# An antibody Fv against a helical face of an LTXXQ motif protein

A proline marked this site, sitting where a short loop ran into a helix, with side chains from both antibody chains gathered around it in the starting model. It belonged to the target, an LTXXQ motif family protein from Telmatospirillum siberiense. Every structure and outcome described here was computed, and none was confirmed by experiment.

Target sequence: MLSADRAERRIRELHEKLGITQEQEGLWGTVAQTMRDNGKTFETSMADRSARLKDKNLTAVDDLKSFQVIADQHADGLKRLIPAFEELYAAMTPDQQKRADHVFGEHQRHAHMSHM

Starting Fv: VH: EVKLHQSGAELVNPGASVKISCKAPGYGSTLLLAEWVKQRPGHGLEWIGEIRTRSGKTNYNEKFKDKATFTADTSSNTAYMQLSSLTSDDSAVYYCAKGRLYYWGQGTTVTVSS VL: DIELTQSPSSMYASLGERVTITCKASQDINNKLNWFQQKPGKSPKTLIYHATTLMDGVPSRFSGSGSGQDYSLIISSLEFEDMGIYYCLQHYSLPYTFGGGTKLELK

Predicted starting complex, target first:
Amino acid sequence: MLSADRAERRIRELHEKLGITQEQEGLWGTVAQTMRDNGKTFETSMADRSARLKDKNLTAVDDLKSFQVIADQHADGLKRLIPAFEELYAAMTPDQQKRADHVFGEHQRHAHMSHM
Amino acid sequence: EVKLHQSGAELVNPGASVKISCKAPGYGSTLLLAEWVKQRPGHGLEWIGEIRTRSGKTNYNEKFKDKATFTADTSSNTAYMQLSSLTSDDSAVYYCAKGRLYYWGQGTTVTVSS
Amino acid sequence: DIELTQSPSSMYASLGERVTITCKASQDINNKLNWFQQKPGKSPKTLIYHATTLMDGVPSRFSGSGSGQDYSLIISSLEFEDMGIYYCLQHYSLPYTFGGGTKLELK
Repeated sequence: MLSADRAERRIRELHEKLGITQEQEGLWGTVAQTMRDNGKTFETSMADRSARLKDKNLTAVDDLKSFQVIADQHADGLKRLIPAFEELYAAMTPDQQKRADHVFGEHQRHAHMSHM
Repeated sequence: EVKLHQSGAELVNPGASVKISCKAPGYGSTLLLAEWVKQRPGHGLEWIGEIRTRSGKTNYNEKFKDKATFTADTSSNTAYMQLSSLTSDDSAVYYCAKGRLYYWGQGTTVTVSS
Repeated sequence: DIELTQSPSSMYASLGERVTITCKASQDINNKLNWFQQKPGKSPKTLIYHATTLMDGVPSRFSGSGSGQDYSLIISSLEFEDMGIYYCLQHYSLPYTFGGGTKLELK
């Protein structure tokens, strides 16, 4: 899940890397707006978690529950992003789809590696 | 390589209906846009229309609007075309294609008996 | 509806010959043109999309050119397996329409 500032940078990056055409801008707009909305939700949740971490009465169970909220929001964000991206992907040429598959493969590898 | 698998040949009576399936095999080969094409001997290729499988949104060639109906089942990665009120003019090979006609199925022959 | 006129409707050519097939649109279609090959008894195979871009696995002897209303498919050196019928299709405006086809036979 990307913060609001990182979401805007990623949106610009993807627009260029995927070679979004004039005809595709409407479908891209839906994808981009979903990414922005997800970024705002993530930013709000991280601020809320930061405030909770200042509470000296925070239990281990409370901490796990706060992490679960963030994980659930990430899943919900993907649930909204996937249909928007599928509509864009269906309008892509084979070359654009190949680029998209590569770009998203790289992103998943970086996210996976960040847990290590 | 993308492969689309269409249902088998149909021999049907005039006035009947037939439903042709088009399935993209395996995971990672999602059928998001299915296009349908008719081919009769001596008549070349005709675009019937398309369906966006997630939304169910369709575009029909006006010529086929009252003949063909598109549906999709995203859980089985399958698109369908139903042809109704069949006549001898509907005897043809019907193709599905993935994307903007980038990858084609093997075709389904429909023969309407006289 | 946008009409696509292919020329010639049929032709004979020798192995190694350069072959050109044309597709003329009734209006500007902004390179939204695909080329297909259909061999006897087989389904169509997409060779080229957006007028000039080869599909993966298509031999480099195939190329596409043109813009506006006038498009061409070129086979630089004809091979035996290139026999069949070639179609163009426009996807600029609904309904999408095909050309009438060009049958390519060995001389």

Residues are numbered sequentially along each chain, without a standard antibody scheme. Each variant was made from the best design so far, the current lead, and compared with it.

At the start, heavy-chain Tyr102 and light-chain Tyr49 and Met55 surrounded that proline, target Pro94. On the preceding helix, heavy-chain Leu32 lay against target Glu86, Tyr89 and Ala90, and heavy-chain Arg54 paired with Glu86. Light-chain Lys32 and Asp56 formed salt bridges to target Glu23 and Lys98, respectively.

## The helices on either side of the proline

Light-chain Asp56→Ile weakened predicted binding. Isoleucine could not replace the salt bridge from this CDR-H3-neighbouring loop, CDR-L2, to target Lys98, and the variant had no reliable docked arrangement. Losing the charge pair was the likely cost, and the starting design remained the current lead.

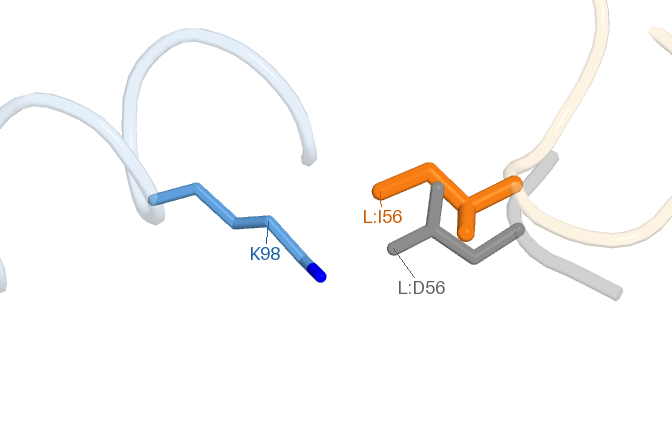
Light-chain Asp56→Ile is shown beside target Lys98, with the old side chain gray, the new one orange and the target blue. These views use one predicted model apiece and draw its polar contacts as dashes; the text counts only contacts that most of the models share.

Versus the current lead, heavy-chain Leu33→Phe was predicted to bind worse. This CDR-H1 leucine had only grazed target Ala90, and with phenylalanine the placement of the Fv became uncertain. The ring may have been too bulky, but so faint a contact did not explain the loss.

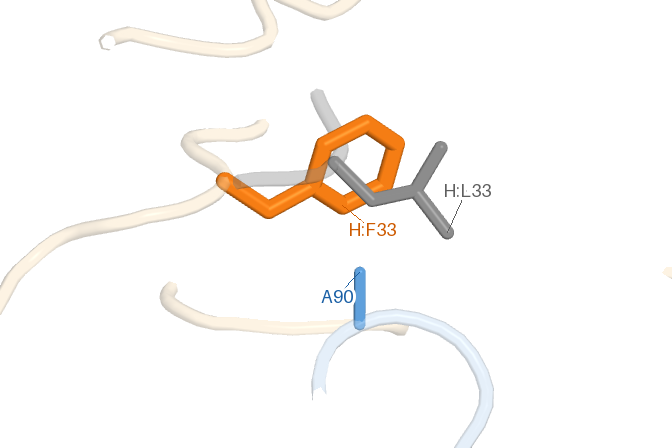
Heavy-chain Leu33→Phe is shown with target Ala90.

With heavy-chain Arg52→Leu in place, modelled binding was weaker than for the current lead. The arginine, in CDR-H2, had brushed target Glu87 and Ala90, while the leucine variant could not be placed with confidence. A positive charge near the glutamate may have helped even without close contact.

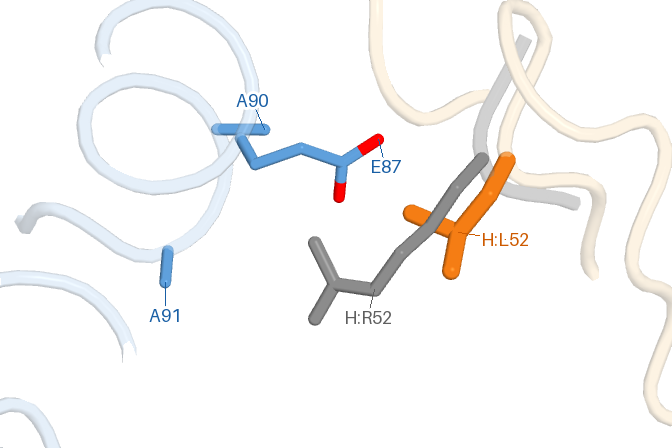
Heavy-chain Arg52→Leu is shown with target Glu87, Ala90 and Ala91.

The heavy-chain Tyr102→Asn variant fell far short of the current lead in predicted binding. From CDR-H3, the tyrosine had rested on target Thr93 and Pro94, and no dependable complex emerged without it. Aromatic rings stack well against proline, and a small polar amide probably could not supply that surface.

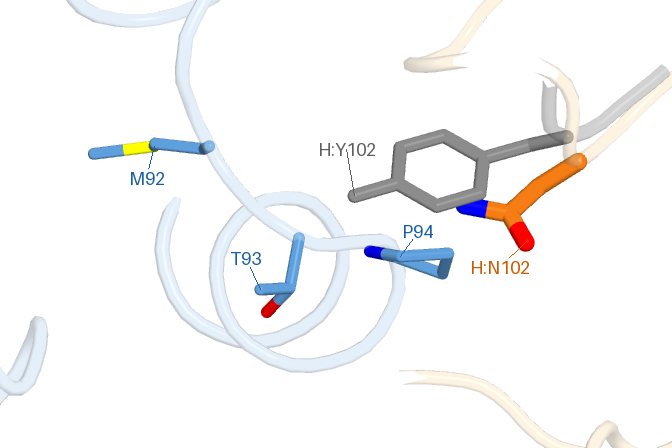
Heavy-chain Tyr102→Asn is shown with target Met92, Thr93 and Pro94.

Heavy-chain Ser55→Tyr had essentially no effect on computed binding. The CDR-H2 serine had skimmed target Glu87, and the tyrosine made similarly light contact with Pro83 and Glu87. In this pose the position seemed to offer room but little to grip, and the serine stayed.

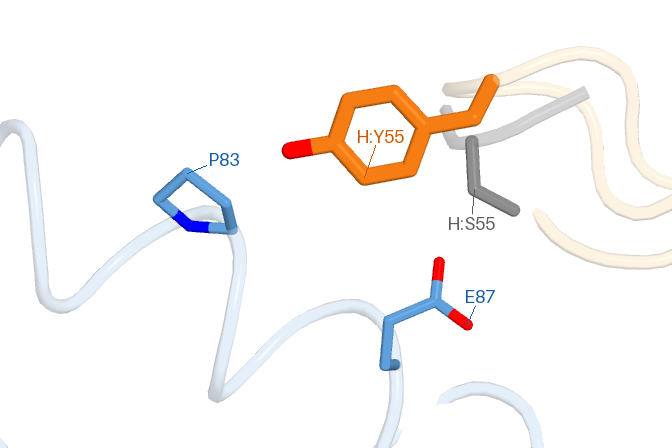
Heavy-chain Ser55→Tyr is shown with target Pro83 and Glu87.

Compared with the current lead, light-chain Tyr49→Phe was predicted to bind far worse. This framework tyrosine had lain against target Thr93 and Pro94 and hydrogen-bonded to the backbone of Asp95. Phenylalanine removed only the hydroxyl, yet the docking became unreliable, which suggested that the ring alone was insufficient here.

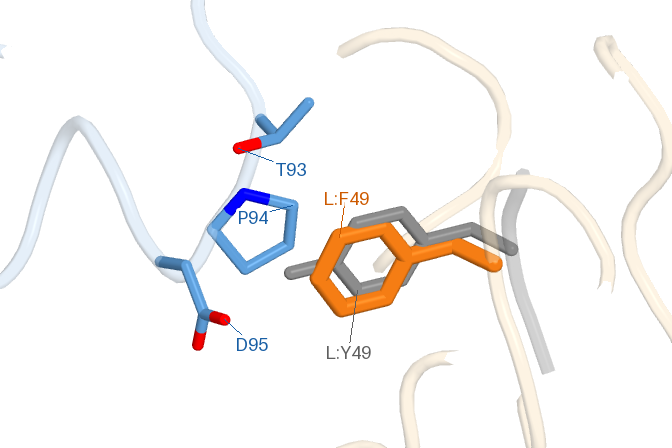
Light-chain Tyr49→Phe is shown with target Thr93, Pro94 and Asp95.

## The heavy-chain loops along the target's Glu86 helix

With heavy-chain Arg54→Trp in place, predicted binding was far stronger, and this variant became the current lead. The CDR-H2 arginine had leaned on target Glu86 and formed a salt bridge with it. Tryptophan instead settled against target Ile82, while its backbone hydrogen-bonded to Glu86.

The pose shifted as well. Heavy-chain Leu33 closed onto target Tyr89 and Ala90, and heavy-chain Arg52 onto Glu86. In exchange, heavy-chain Leu32 left target Ala90, and light-chain Tyr49 lost its hydrogen bond to target Asp95. Hydrophobic contact from the indole, together with the reseated loops, apparently outweighed what was given up.

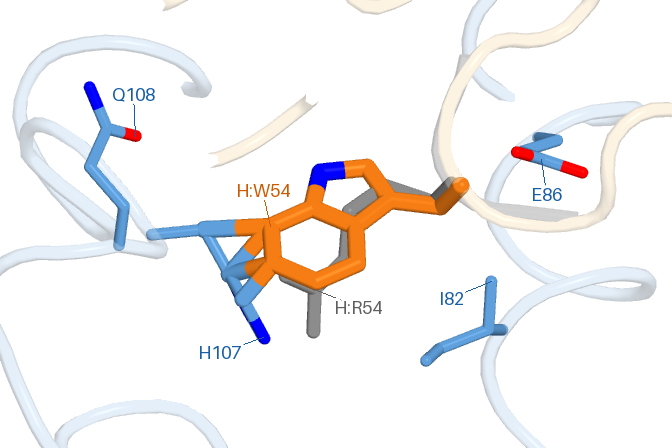
Heavy-chain Arg54→Trp is shown with target Ile82, Glu86, His107 and Gln108, the old binder overlaid on the new pose.

The heavy-chain Thr30→Arg variant greatly underperformed the current lead in modelled binding. The CDR-H1 threonine had been just within reach of target Tyr89 and Asp101, but arginine found no stable partner, despite the nearby carboxylate. The pose moved, bringing heavy-chain Trp54 against target Glu86, Glu87 and Ala90 while heavy-chain Leu33 and Arg52 lost their newly gained packing. The long, charged side chain probably could not be housed without unseating its neighbours.

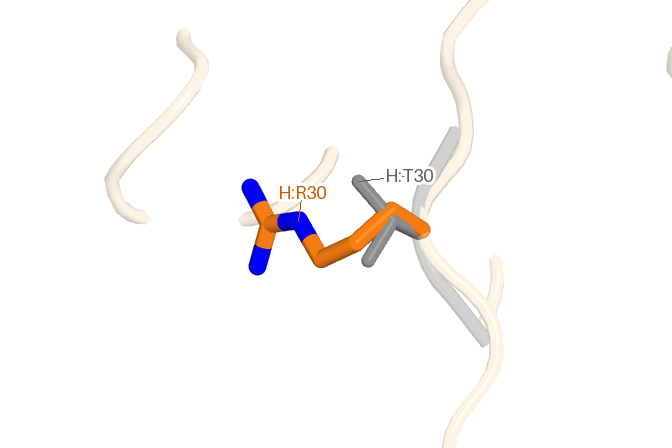
Heavy-chain Thr30→Arg is shown with the old binder overlaid on the new pose and no target residue near enough to draw.

## The light-chain framework and the tip of CDR-H2

Light-chain Tyr49→Leu sharply weakened predicted binding. In the current lead the tyrosine still covered target Thr93 and Pro94, whereas the leucine variant had no trustworthy pose. A branched hydrophobic side chain seemed a poor substitute for the flat ring.

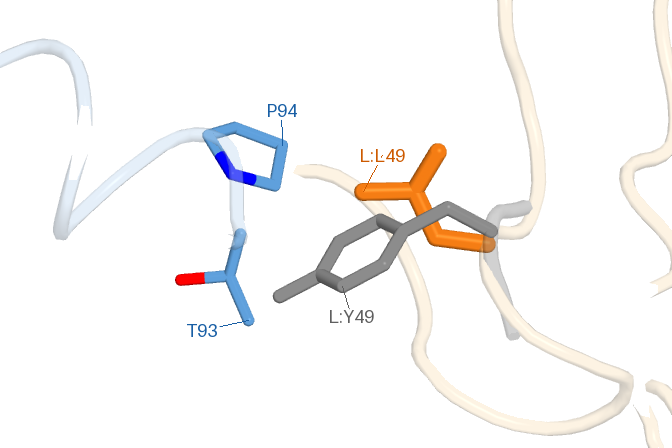
Light-chain Tyr49→Leu is shown with target Thr93 and Pro94, the variant overlaid on the earlier pose.

Against the current lead, heavy-chain Ser55→Leu was predicted to bind far worse. The serine now hydrogen-bonded to target Glu86 through both backbone and side chain. Leucine had no hydroxyl to offer, and the complex became uncertain. Tyrosine had been tolerated here before the pose shifted, so the position had apparently acquired a job since then.

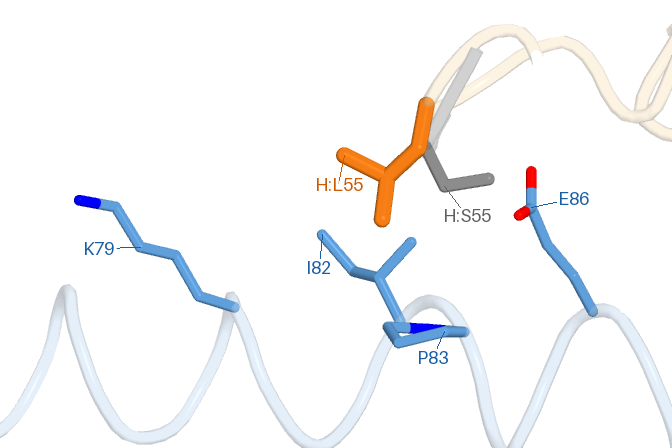
Heavy-chain Ser55→Leu is shown with target Lys79, Ile82, Pro83 and Glu86.

With light-chain Tyr49→Asp in place, computed binding was far weaker than for the current lead. The ring over target Thr93 and Pro94 was gone, and no convincing arrangement remained. A short carboxylate would cover little of the proline and be costly to withdraw from water.

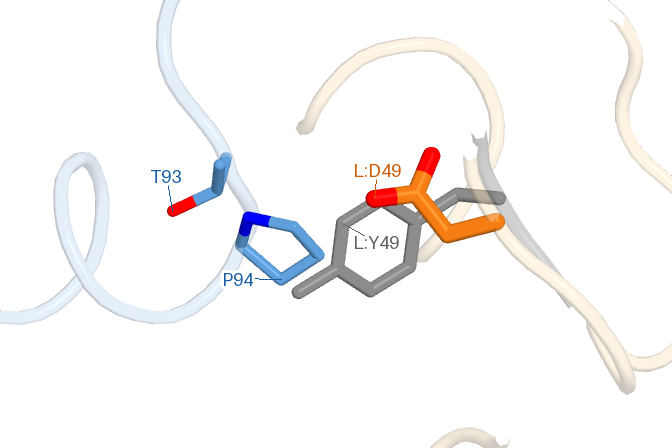
Light-chain Tyr49→Asp is shown with target Thr93 and Pro94, the variant overlaid on the earlier pose.

The heavy-chain Trp54→His variant trailed the current lead in predicted binding. Histidine kept the backbone hydrogen bond to target Glu86, and heavy-chain Thr53 gained its own, but the contact with target Ile82 disappeared. Since added hydrogen bonding did not compensate, the large nonpolar surface of tryptophan was probably what mattered.

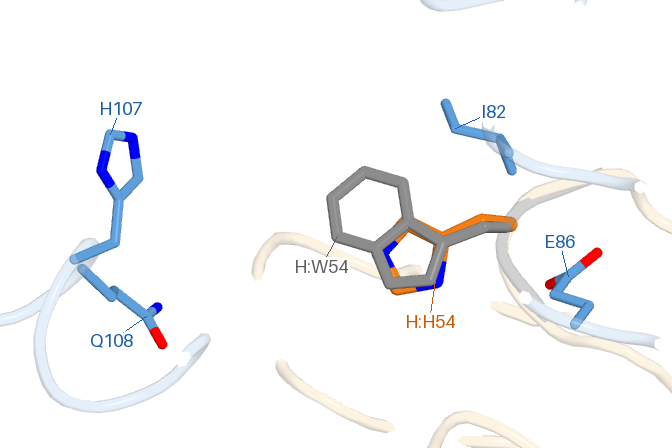
Heavy-chain Trp54→His is shown with target Ile82, Glu86, His107 and Gln108.

Light-chain Tyr49→Gln greatly reduced modelled binding. The tyrosine's contact with target Thr93 and Pro94 gave way to an uncertain docking. Glutamine can hydrogen-bond, but its flexible side chain presumably lacked the broad face that suited the proline.

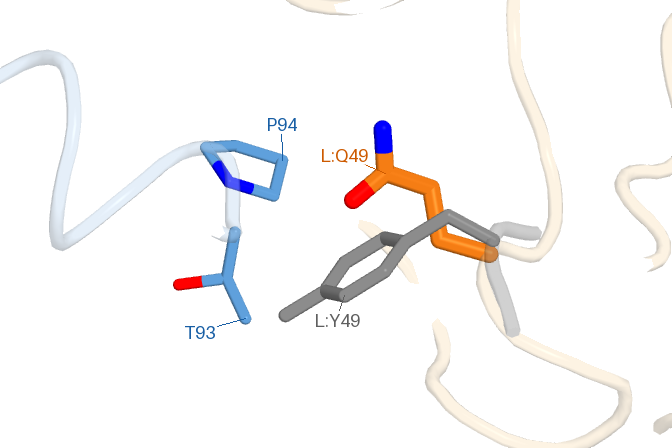
Light-chain Tyr49→Gln is shown with target Thr93 and Pro94, the variant overlaid on the earlier pose.

Versus the current lead, light-chain Tyr49→Arg was expected to bind far worse. Arginine offered a planar group and a charge complementary to nearby target Asp95, but no reliable pose supported such a pairing. Like the other replacements, it seemed unable to reproduce the tyrosine's fit on target Thr93 and Pro94.

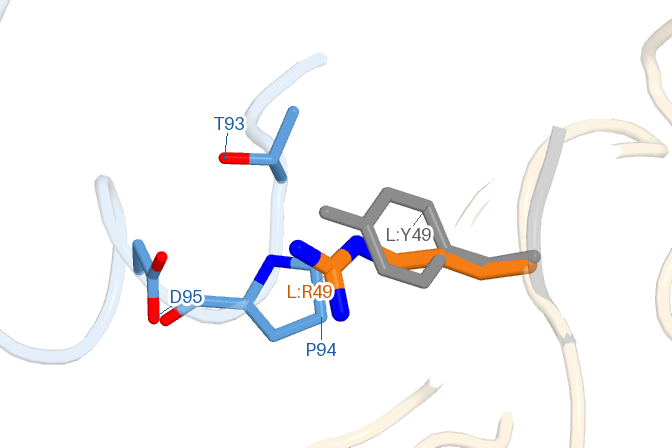
Light-chain Tyr49→Arg is shown with target Thr93, Pro94 and Asp95, the variant overlaid on the earlier pose.

With heavy-chain Ser55→Val in place, predicted binding was much weaker than for the current lead. Valine pressed against target Ile82, Pro83 and Glu86 and kept the backbone hydrogen bond, but lost the serine's side-chain bond to Glu86. As with leucine, the result pointed to the hydroxyl, which appeared to be worth more beside this carboxylate than extra packing.

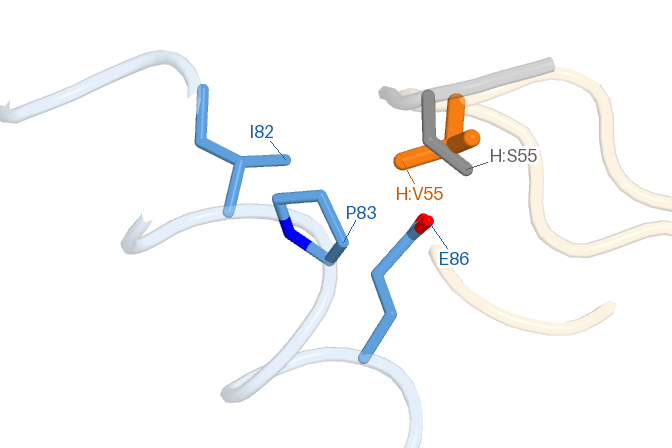
Heavy-chain Ser55→Val is shown with target Ile82, Pro83 and Glu86.

## CDR-H1 at target Tyr89 and Asp101

The heavy-chain Leu32→Ile variant outperformed the current lead in predicted binding and took its place, with Trp54 retained. Leucine had touched target Phe85, Glu86 and Tyr89, whereas isoleucine kept only Tyr89. The contacts therefore did not explain the gain, although branching closer to the backbone may have suited the loop's shape.

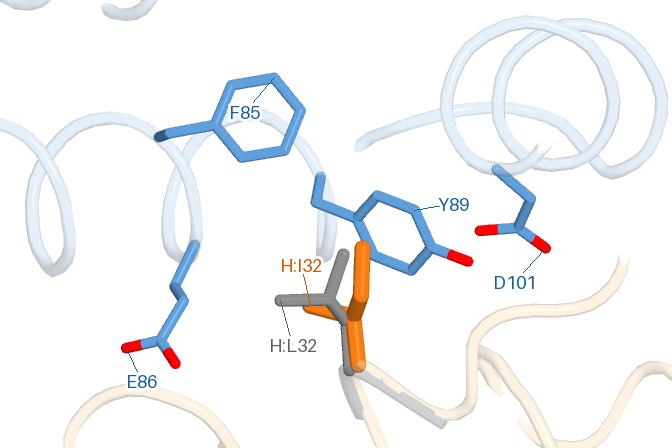
Heavy-chain Leu32→Ile is shown with target Phe85, Glu86, Tyr89 and Asp101.

Heavy-chain Thr30→Leu improved predicted binding and was carried forward. The threonine by now rested against target Asp101. Leucine kept that contact, hydrogen-bonded to Asp101 through its backbone and reached target Phe104, while heavy-chain Trp54 gained packing against target Glu86. Where arginine had found no partner, a medium-sized nonpolar side chain apparently made use of the phenyl ring beyond the aspartate.

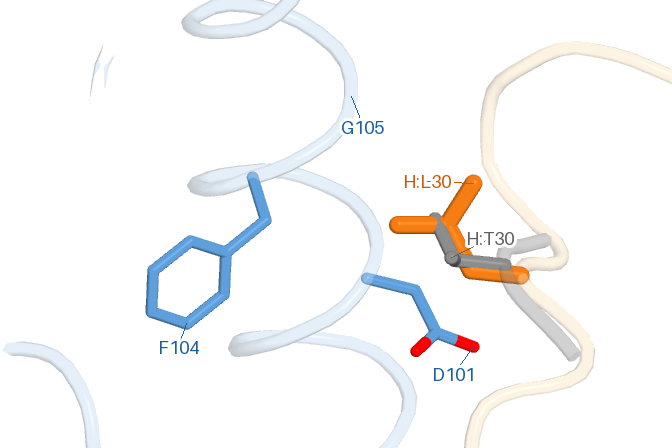
Heavy-chain Thr30→Leu is shown with target Asp101, Phe104 and Gly105.

## CDR-H2 at target Glu87

Relative to the current lead, heavy-chain Arg52→Asn was predicted to bind worse. Asparagine kept the contact with target Glu86 but lost the arginine's salt bridge to Glu87. Heavy-chain Lys57 also lost its bridge to that glutamate, and heavy-chain Trp54 its packing against target Glu86. Together with the earlier leucine mutation, this suggested that a long, positive side chain helped hold the loop on the acidic patch.

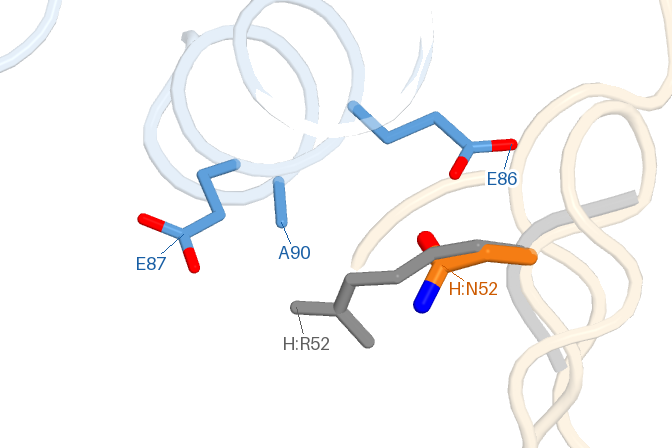
Heavy-chain Arg52→Asn is shown with target Glu86, Glu87 and Ala90.

## The whole interface

The best design carried heavy-chain Thr30→Leu, Leu32→Ile and Arg54→Trp, with the light chain unchanged. Its predicted binding was far better than at the start, and its interface was modelled with confidence.

Final Fv: VH: EVKLHQSGAELVNPGASVKISCKAPGYGSLLILAEWVKQRPGHGLEWIGEIRTWSGKTNYNEKFKDKATFTADTSSNTAYMQLSSLTSDDSAVYYCAKGRLYYWGQGTTVTVSS VL: DIELTQSPSSMYASLGERVTITCKASQDINNKLNWFQQKPGKSPKTLIYHATTLMDGVPSRFSGSGSGQDYSLIISSLEFEDMGIYYCLQHYSLPYTFGGGTKLELK

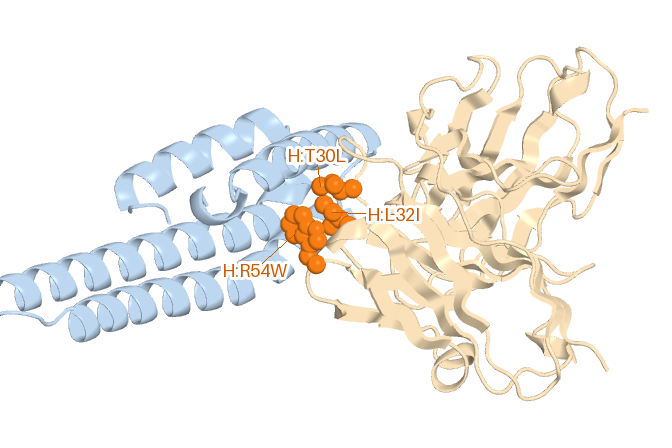
The final complex is shown with the target pale blue, the binder pale orange and the side chains that differ from the start as orange spheres.

At target Thr93 and Pro94, the predictions favored tyrosines at heavy-chain 102 and light-chain 49, with light-chain Met55 alongside. Across the helices they favored nonpolar heavy-chain side chains: Trp54 against target Ile82, Phe85, Phe104 and Met113, Leu30 reaching Phe104, and Ile32 and Leu33 on Tyr89. The target's acidic Glu86 and Glu87 were best served by a small hydrogen-bond donor at heavy-chain 55 and an arginine at heavy-chain 52, accompanied by Lys57 of the same loop.

Other contacts were never tested by mutation. Heavy-chain Lys98 engaged target Tyr89 and Asp101, heavy-chain Arg100 bonded to the backbone of target Ala90, and light-chain Lys32 paired with target Glu23.

The predictions argued against replacing either tyrosine, although phenylalanine at light-chain 49 was tried only in the starting pose. So was isoleucine at light-chain 56, where aspartate was preferred even though its salt bridge did not feature in the final interface. On the heavy chain, they disfavored arginine at 30, phenylalanine at 33, loss of the charge at 52, a smaller or charged side chain at 54, and aliphatic residues at 55 once the serine had engaged target Glu86.